An arginine on a β-strand of the lipopolysaccharide export protein LptA marked this site, where it met both a glutamate and aromatic side chains of a 66-residue minibinder. All structures and effects on binding were computed, and none was tested experimentally.

Target sequence: MQPALALTTDSAQDIEIVANTSEIDDRKNITIFTGQVIVTQGSIHITGDKMTVYYNDQNDIDTLVMEGNPATYRQLPDASAVHDEARARRMEYQKTKNLIILIEQAQVKQASGSLSGQRIEYDTALSRVRATSAPAGKEAEPKEGERVKIVIPAPPH

Starting binder: SNEKLLDEVKKMMAEFLYEAGGSSDLLEKAEIKYDKKNKKFIIYLYGEVESPMSFEEFRKKLAELL

In silico complex, binder last:
């Protein structure tokens, strides 16, 4: 499967993190990167204003939280001219739960379609995607970004 | 025709998302549009939906319908 091979290639690359400042708090088992945070690993490129890395008692990464206005993610799949992209005000990777969570103004774009909502959860173990709207307002016309939006290119005839 | 295509997409969305854990009430109130200029289906809804398949797999099912 091509996406699995592309992910394996990226995951084998070094992870580089650049930020204006960093702070390690061993007592809380966290590291905080602040200011123009950029994470790269192969084709993976993640940006935000602040990233917090939470470690478990075994000093393994438990949760990564990226925050920004927006925080962004992009990846160029193997042999593709089109990026897989995501953005949200907050992105969480909860490793022990096999969850990637996009929170507030969440959007995922791929060549085959896009999804947006208030919250998008991707269960990496079950390959399930869940999207949630903001609550409906009282106004007759929905606000932009309030609803879940799914965009799918029409198949060619 | 665009009308026939939209009706078939609505039928598939209701069956698919309902089976995948979505609510049929949400899909009944969903707004479905076809952007003819950009050749895209656009679906808006309130609430929560879940899909056990990728966009590519869903797109393949649309192709079988069309």
């Amino acid at each position: 499967m091509q996406p699995a091979l592309a992910l394996t290639t990226d995951s084998a690359q070094d992870i580089e993190i650049v930020a204006n400042t960093s702070e390690i708090d061993d007592r809380k088992n966290i590291t905080i990167f602040t200011g123009q945070v950029i994470v790269t690993q192969g084709s993976i490129h993640i940006t935000g204003d602040k990233m917090t890395v939470y470690y478990n008692d075994q000093n393994d990464i438990d949760t990564l939280v990226m925050e920004g206005n927006p925080a962004t993610y992009r990846q160029l799949p193997d042999a593709s001219a089109v990026h897989d992209e995501a953005r949200a005000r907050r992105m969480e990777y909860q490793k022990t739960k096999n969850l990637i969570i996009l929170i507030e103004q969440a959007q995922v774009k791929q060549a085959s379609g896009s999804l947006s909502g208030q919250r998008i959860e991707y269960d990496t173990a079950l390959s399930r995607v869940r999207a949630t709207s903001a609550p409906a307002g009282k106004e007759a016309e929905p606000k932009e970004g309030e609803r879940v939006k799914i965009v799918i290119p029409a198949p060619p005839h | 025709s665009n009308e026939k295509l939209l009706d078939e997409v609505k039928k598939m969305m209701a069956e698919f998302l309902y089976e995948a854990g979505g609510s049929s009430d949400l899909l009944e109130k969903a707004e479905i549009k076809y952007d003819k200029k950009n050749k895209k289906f656009i679906i808006y809804l309130y609430g929560e939906v879940e899909s056990p398949m990728s966009f590519e797999e869903f797109r393949k099912k649309l192709a079988e319908l069309l």

That arginine was target R147, salt-bridged to binder E31 and touched by binder Y44 and Y46. The binder's second strand paired with the target between V148 and A154, its third strand ran along target V129 to A131, and its last helix lay against target I152 and P155. All mutations below refer to the binder.

## Mutant 1

For the P52L, M53L, F58H variant, the predicted strength of binding persisted. L52 leaned on target R128, which the proline had only grazed, while H58 gave up the phenylalanine's contact with target I152. Gain and loss may have cancelled, and the starting design remained the running best.

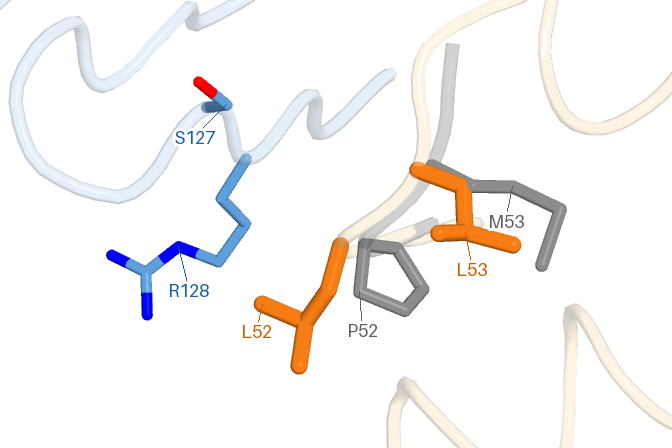
P52L and M53L near target S127 and R128, with old side chains in gray, new ones in orange and target residues in blue. These views use one predicted model apiece and draw its polar contacts as dashes; a bond that most other predictions lack is treated as absent in the text.

## Mutant 2

The L45Q, E48F, P52L, R59T variant was predicted to be a much weaker binder than the running best. No reliable pose emerged, so its contacts could not be read. L45 had rested against target V148 and E48 had formed a salt bridge with target R130. A polar glutamine beside that valine was one plausible cost.

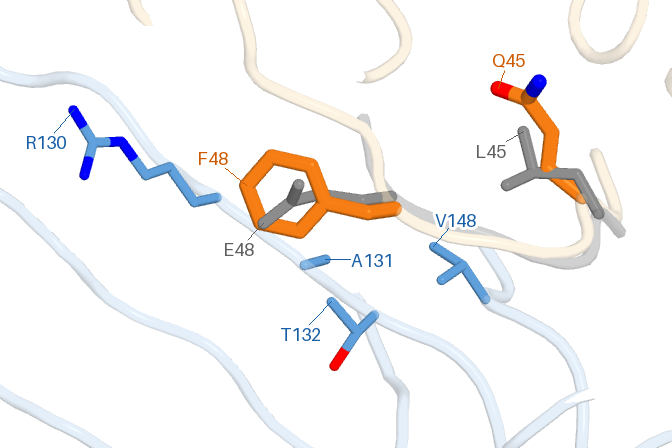
E48F and L45Q with target R130, A131, T132 and V148.

## Mutant 3

For the L45F, Y46D, E48D variant, predicted affinity fell. F45 reached target I150 as well as V148. D46 paired with the charge of target R147 but surrendered the tyrosine's contacts with target A136 and E146. The shorter D48 missed target R130, and binder G47 lost its hydrogen bonds to target S133. The new salt bridge apparently could not make up for a loosened loop.

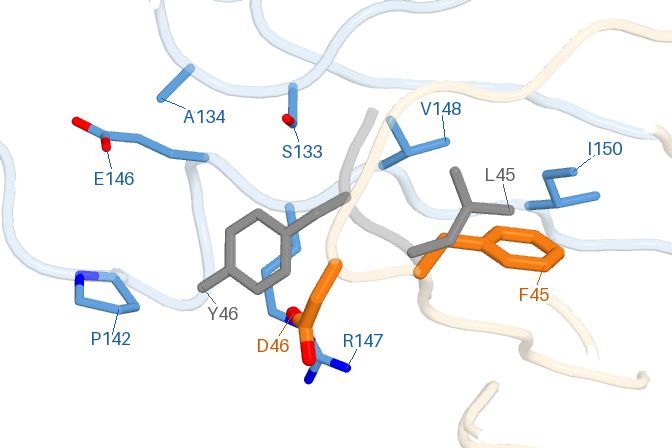
Y46D and L45F with target residues including E146, R147, V148 and I150.

## Mutant 4

Applied together, M13I, L26V and K40A were predicted to benefit binding. Neither I13 nor V26 held the target, and A40 only brushed target V151, where the lysine had rested. Binder R59 gained contact with target P153 and a hydrogen bond to the backbone of target A154. A smaller residue 40 may have let this end settle, although no mutation was isolated. This became the running best.

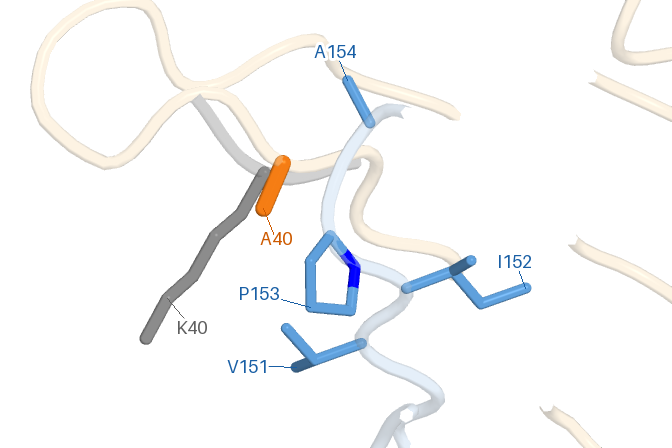
K40A beside target V151, I152, P153 and A154.

## Mutant 5

Once A40V, L45S, S51Y and R59Q were introduced, the binder became far weaker in the model. V40 touched target V151 to P153, and Y51 reached target I150. However, S45 kept only its backbone bond to target V148, Q59 retained little of the arginine's reach, and binder Y46 let go of target A136 and E146. Losing nonpolar cover over target V148 probably contributed.

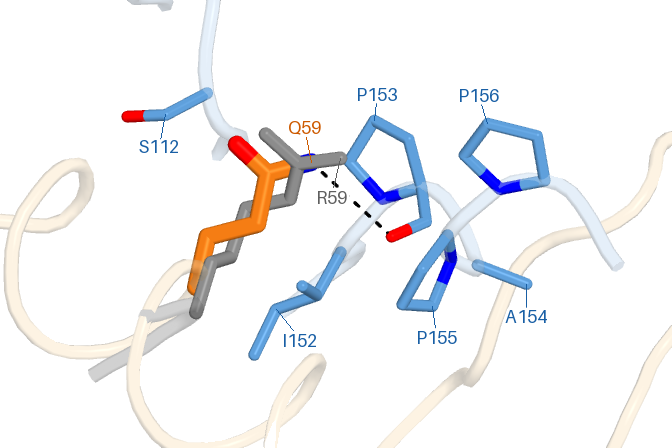
R59Q with target S112 and I152 to P156.

## Mutant 6

For the E48L, L62F variant, the computed strength of binding shrank. L48 still lay against target R130, but without the salt bridge or the contact with target T132. F62 lost the leucine's hold on target P155, suggesting that a ring fitted poorly there. Either mutation could have been responsible.

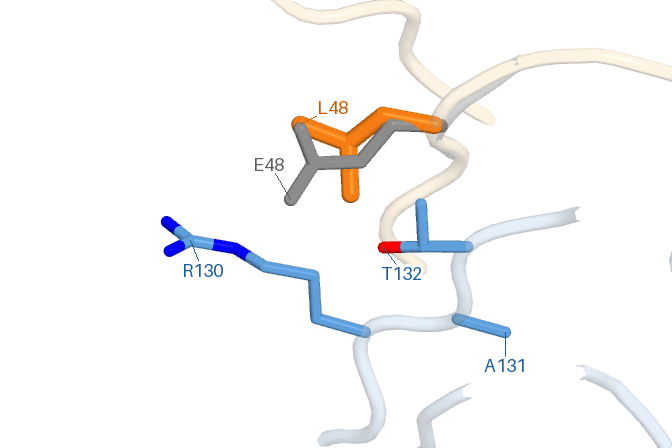
E48L with target R130, A131 and T132.

## Mutant 7

The Y46K, E56L, L62M variant was expected to bind more weakly than the running best. M62 preserved contact with target P155, and the L56 backbone bonded to target S112. K46 abandoned target A136 and E146 and placed a positive charge beside target R147, while binder L45 slipped off target V148. As with aspartate, a charged side chain seemed a poor substitute for the broad tyrosine ring.

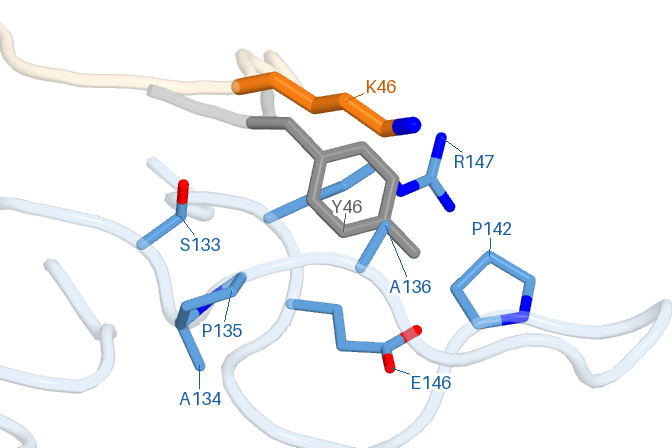
Y46K with target residues including A136, E146 and R147.

## Mutant 8

For the F41E, I43V, Y44E, A63V variant, modelled affinity dropped. E41 hydrogen-bonded to target H157 and E44 formed a salt bridge with target R147. Yet the side chains at 41, 43 and 63 lost target A154, I150 and P155, respectively. Strand pairing survived, which suggested that the new polar bonds were worth less than the nonpolar contacts given up.

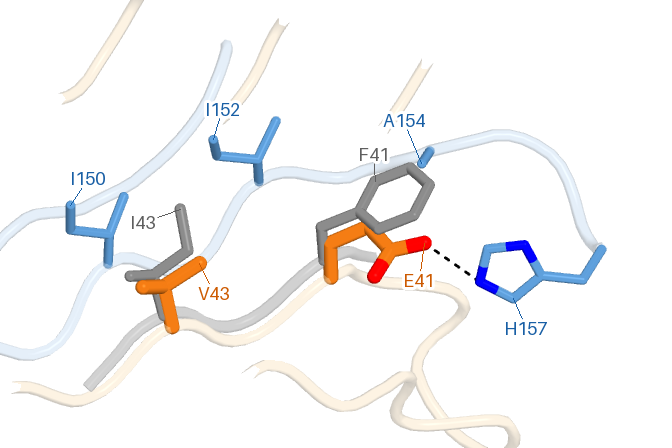
F41E and I43V with target I150, I152, A154 and H157.

## Mutant 9

The combination of F16Q, S51M, F58I and R59N was predicted to be beneficial. S51 had offered only a backbone bond to target V129; M51 kept it and laid a flexible, nonpolar side chain against target L115 and V129. I58 maintained contact with target I152, N59 bonded to the backbone of target S112 in place of P153 and A154, and Q16 stayed clear of the target. Methionine was an attractive but unproven explanation. All four mutations were carried forward.

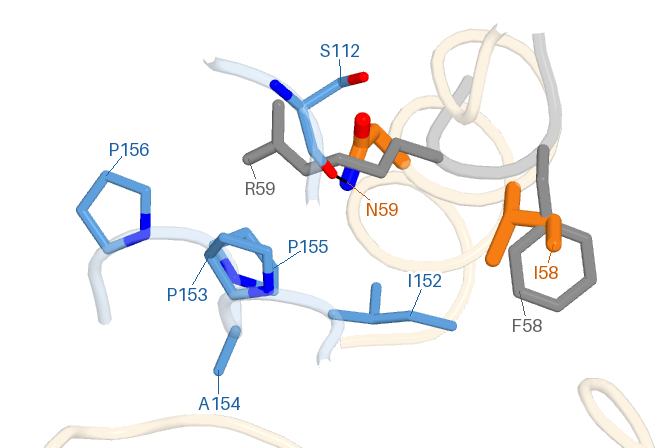
R59N and F58I with target S112 and I152 to P156.

## Mutant 10

With A40V, Y44I and M51D in place, the binder became a much weaker one by prediction. D51 gained a salt bridge to target R128 but withdrew the side-chain contacts with target L115 and V129, a hydrophobic patch ill suited to a carboxylate. I44 no longer reached target K149. V40 again touched target V151 to P153, and binder Y46 again lost target E146.

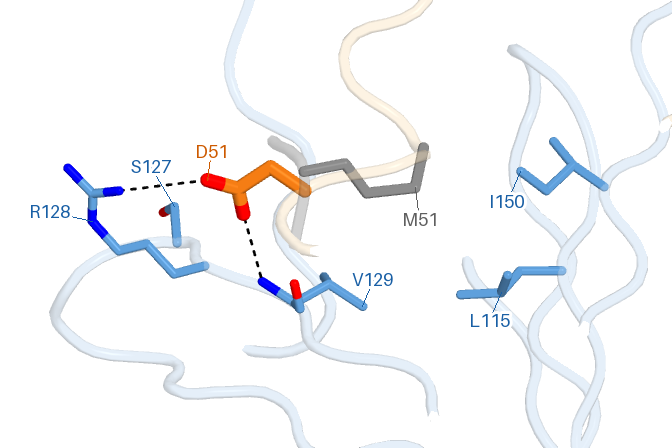
M51D with target L115, S127, R128, V129 and I150.

## Mutant 11

For the A14L, E48I variant, the predicted strength of binding grew. L14 made no lasting contact with the target. I48 lay along target R130 without a salt bridge, while binder E50 kept its own bridge and drew against that arginine. The charge at 48 was therefore dispensable. Unlike leucine, isoleucine is β-branched and favors strands, which may have mattered, but L14 could also have stabilized its helix. This became the running best.

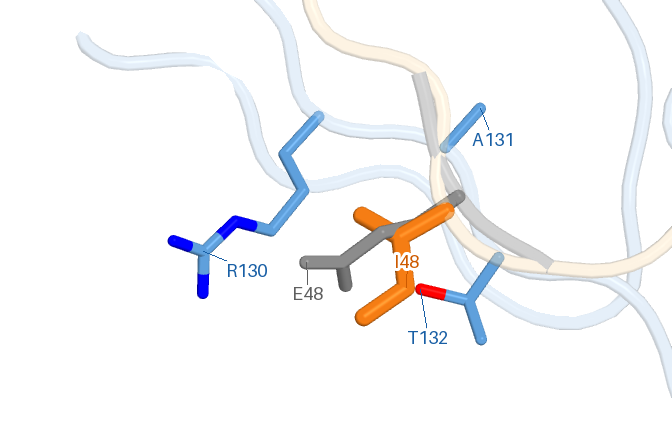
E48I with target R130, A131 and T132.

## Mutant 12

The Y34K, A40F variant was modelled as a weaker binder than the running best. K34 lost a marginal contact with target A154. F40 pressed against target V151 and P153, but binder Y46 lost target E146 and binder A63 lost target P155. Bulk at 40 again appeared to gain local contact at the expense of fit elsewhere.

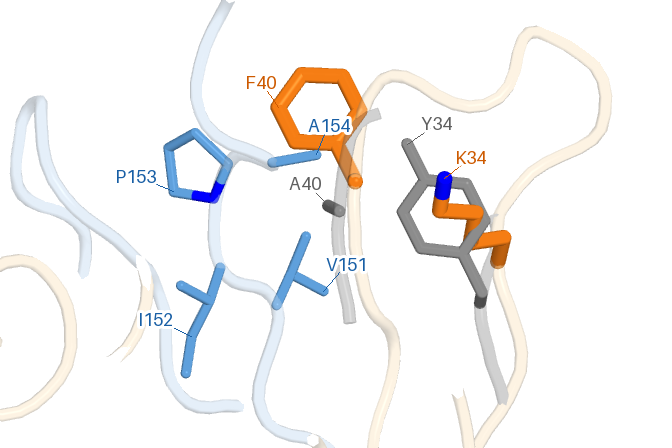
A40F and Y34K with target V151 to A154.

## Mutant 13

For the G47T, E50Q variant, expected affinity declined. T47 lost the glycine's hydrogen bonds to target S133, perhaps because the loop needed a backbone shape that glycine adopts easily. Q50 still touched target R130 but, being neutral, could not form the salt bridge. The two losses could not be separated.

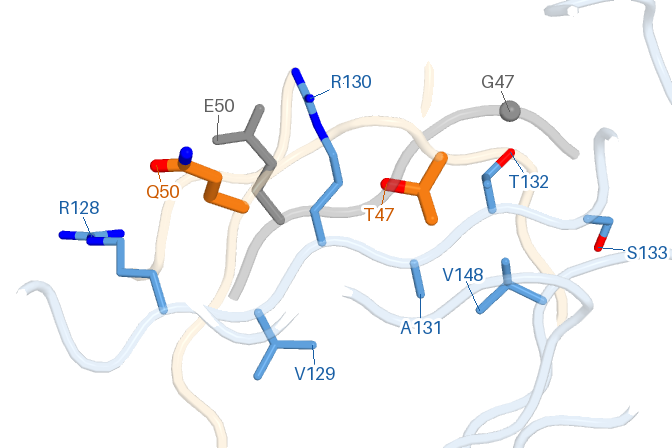
G47T and E50Q with target residues including R130 and S133.

## Mutant 14

Applied to this binder, V9A, Y18E and L65V were predicted to aid binding. None of these helical positions engaged the target before or after. Elsewhere, binder M51 reached target I150 and binder F55 and N59 closed on target S112, while a few other contacts lapsed. The effect was presumably indirect, and the contacts did not explain it. The mutations were kept.

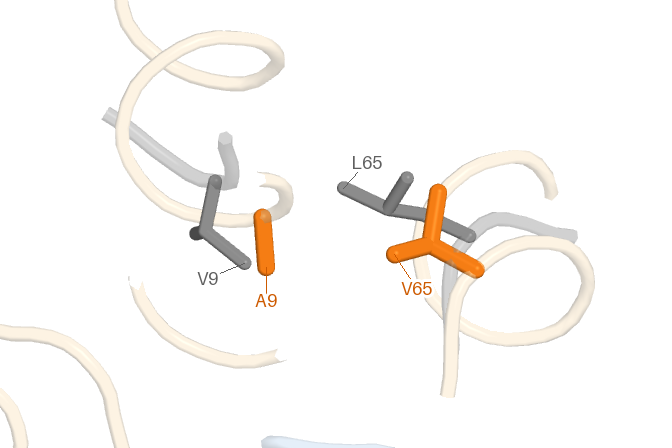
V9A and L65V, with no target residue near enough to be drawn.

## Mutant 15

Once K39R, I42L, M53F and E56D were introduced, the binder was computed to be neither tighter nor weaker. F53 added target P3, V108 and Q110 to the methionine's contacts, and R39 reached target P155 and H157. L42 exchanged target K149 for V151, and D56 still only skimmed target S112. The broader interface brought no evident benefit, so the running best stood.

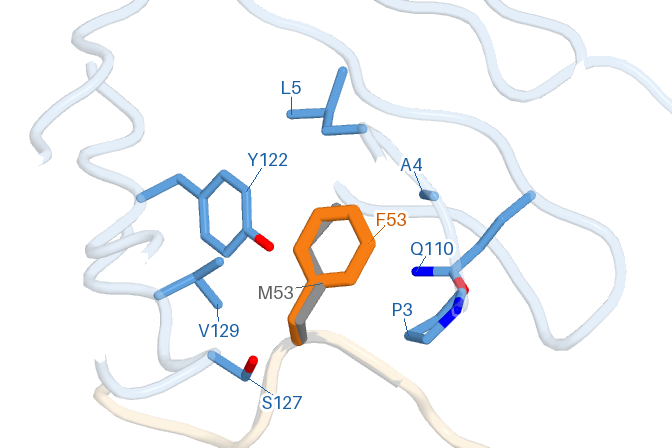
M53F with target residues including P3, Q110, Y122, S127 and V129.

## Mutant 16

For the A9V, A20G, M51L, P52N variant, the modelled strength of binding shrank sharply. V9 stayed away from the target, and G20 lost a backbone bond to target R128. L51 touched target L115 but fell short of the methionine's side-chain contacts with target V129 and I150. Next to N52, binder M53 lost target Y122, S127 and V129. Shorter reach at 51 and removal of the rigid proline may both have unsettled this end.

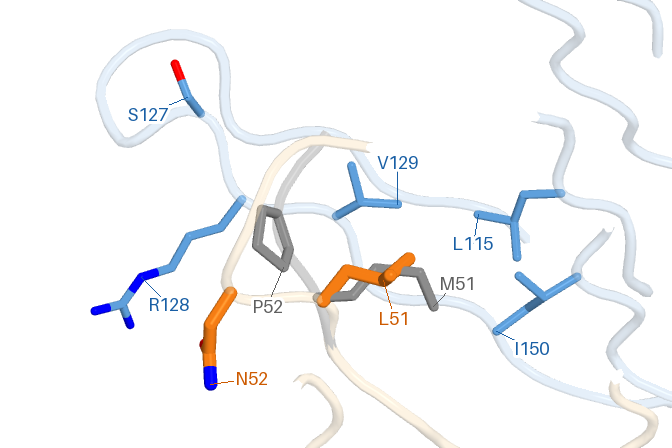
M51L and P52N with target L115, S127 to V129 and I150.

## Mutant 17

The L17Y, A40F, S54H, A63Y variant was predicted to bind far more weakly than the running best. Each larger side chain found target surface: Y17 at I150, F40 at V151 and P153, H54 at S127, and Y63 from I152 to P155. However, binder I43 and L45 lost their side-chain contacts with target I150 and V148. The added bulk may have levered the central strand out of place.

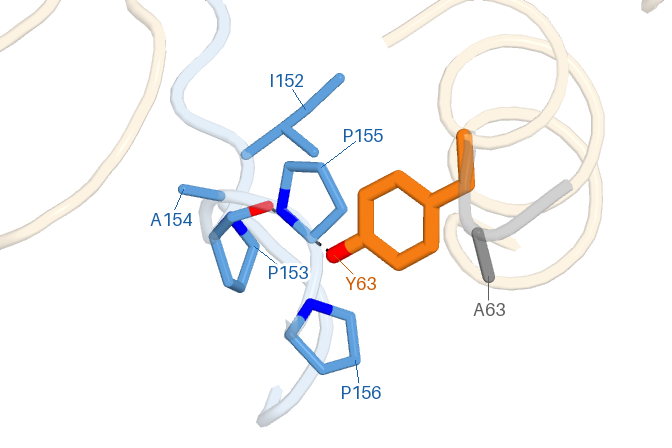
A63Y with target I152 to P156.

## Mutant 18

For the K39V, E56L, L66Y variant, predicted affinity fell. V39 added contact with target A154, and L56 engaged target S112 and G113. Y66 lost target P155, however, while binder F55 released target S112 and binder M51 released target L115. The gains apparently displaced more useful contacts.

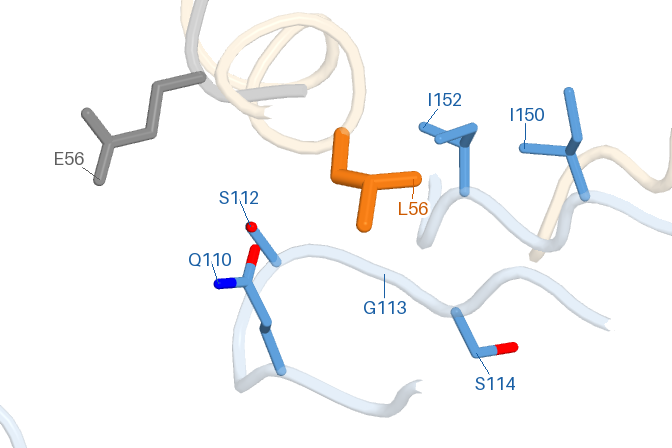
E56L near target S112 and G113, with the old binder laid onto the new pose.

## What the predictions favored

The best design overall was mutant 14, which accumulated the mutations of mutants 4, 9, 11 and 14. It was predicted to bind far better than the starting design, with a confidently modelled interface.

Final binder: SNEKLLDEAKKMILEQLEEAGGSSDVLEKAEIKYDKKNKAFIIYLYGIVEMPMSFEEINKKLAEVL

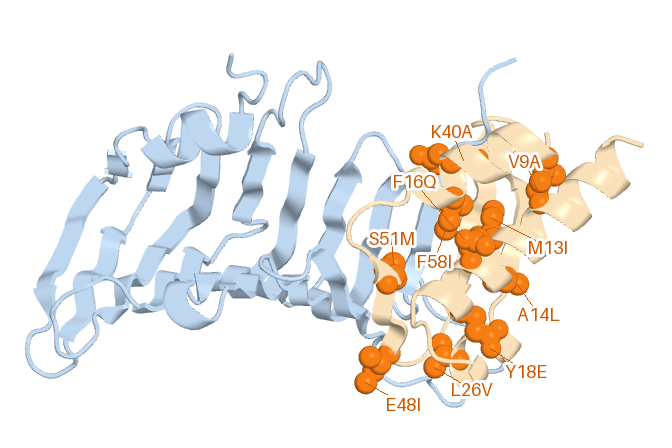
The whole final complex, with the target in pale blue, the binder in pale orange and side chains that differ from the start as orange spheres.

The predictions favored backbone pairing with both target strands, backed by well-fitted nonpolar side chains: binder F41 at target A154, I43 at target I150 and I152, L45 at target V148, and a long, flexible M51 across target L115, V129 and I150. In the binder's loop they favored Y46 against target E146 and R147, followed by G47 at target S133. Target R130 was best served by β-branched I48 and acidic E50, while aliphatic I58, L62 and L66 covered target I152 and P155.

The models disfavored residues larger than alanine at binder positions 40 and 63, polar residues at 45, charges at 46 or 51, and rings at 62 or 66. These preferences were inferred from combined mutations. Across them, new salt bridges or extra bulk did not improve predicted binding when they cost the nonpolar fit along the paired strands.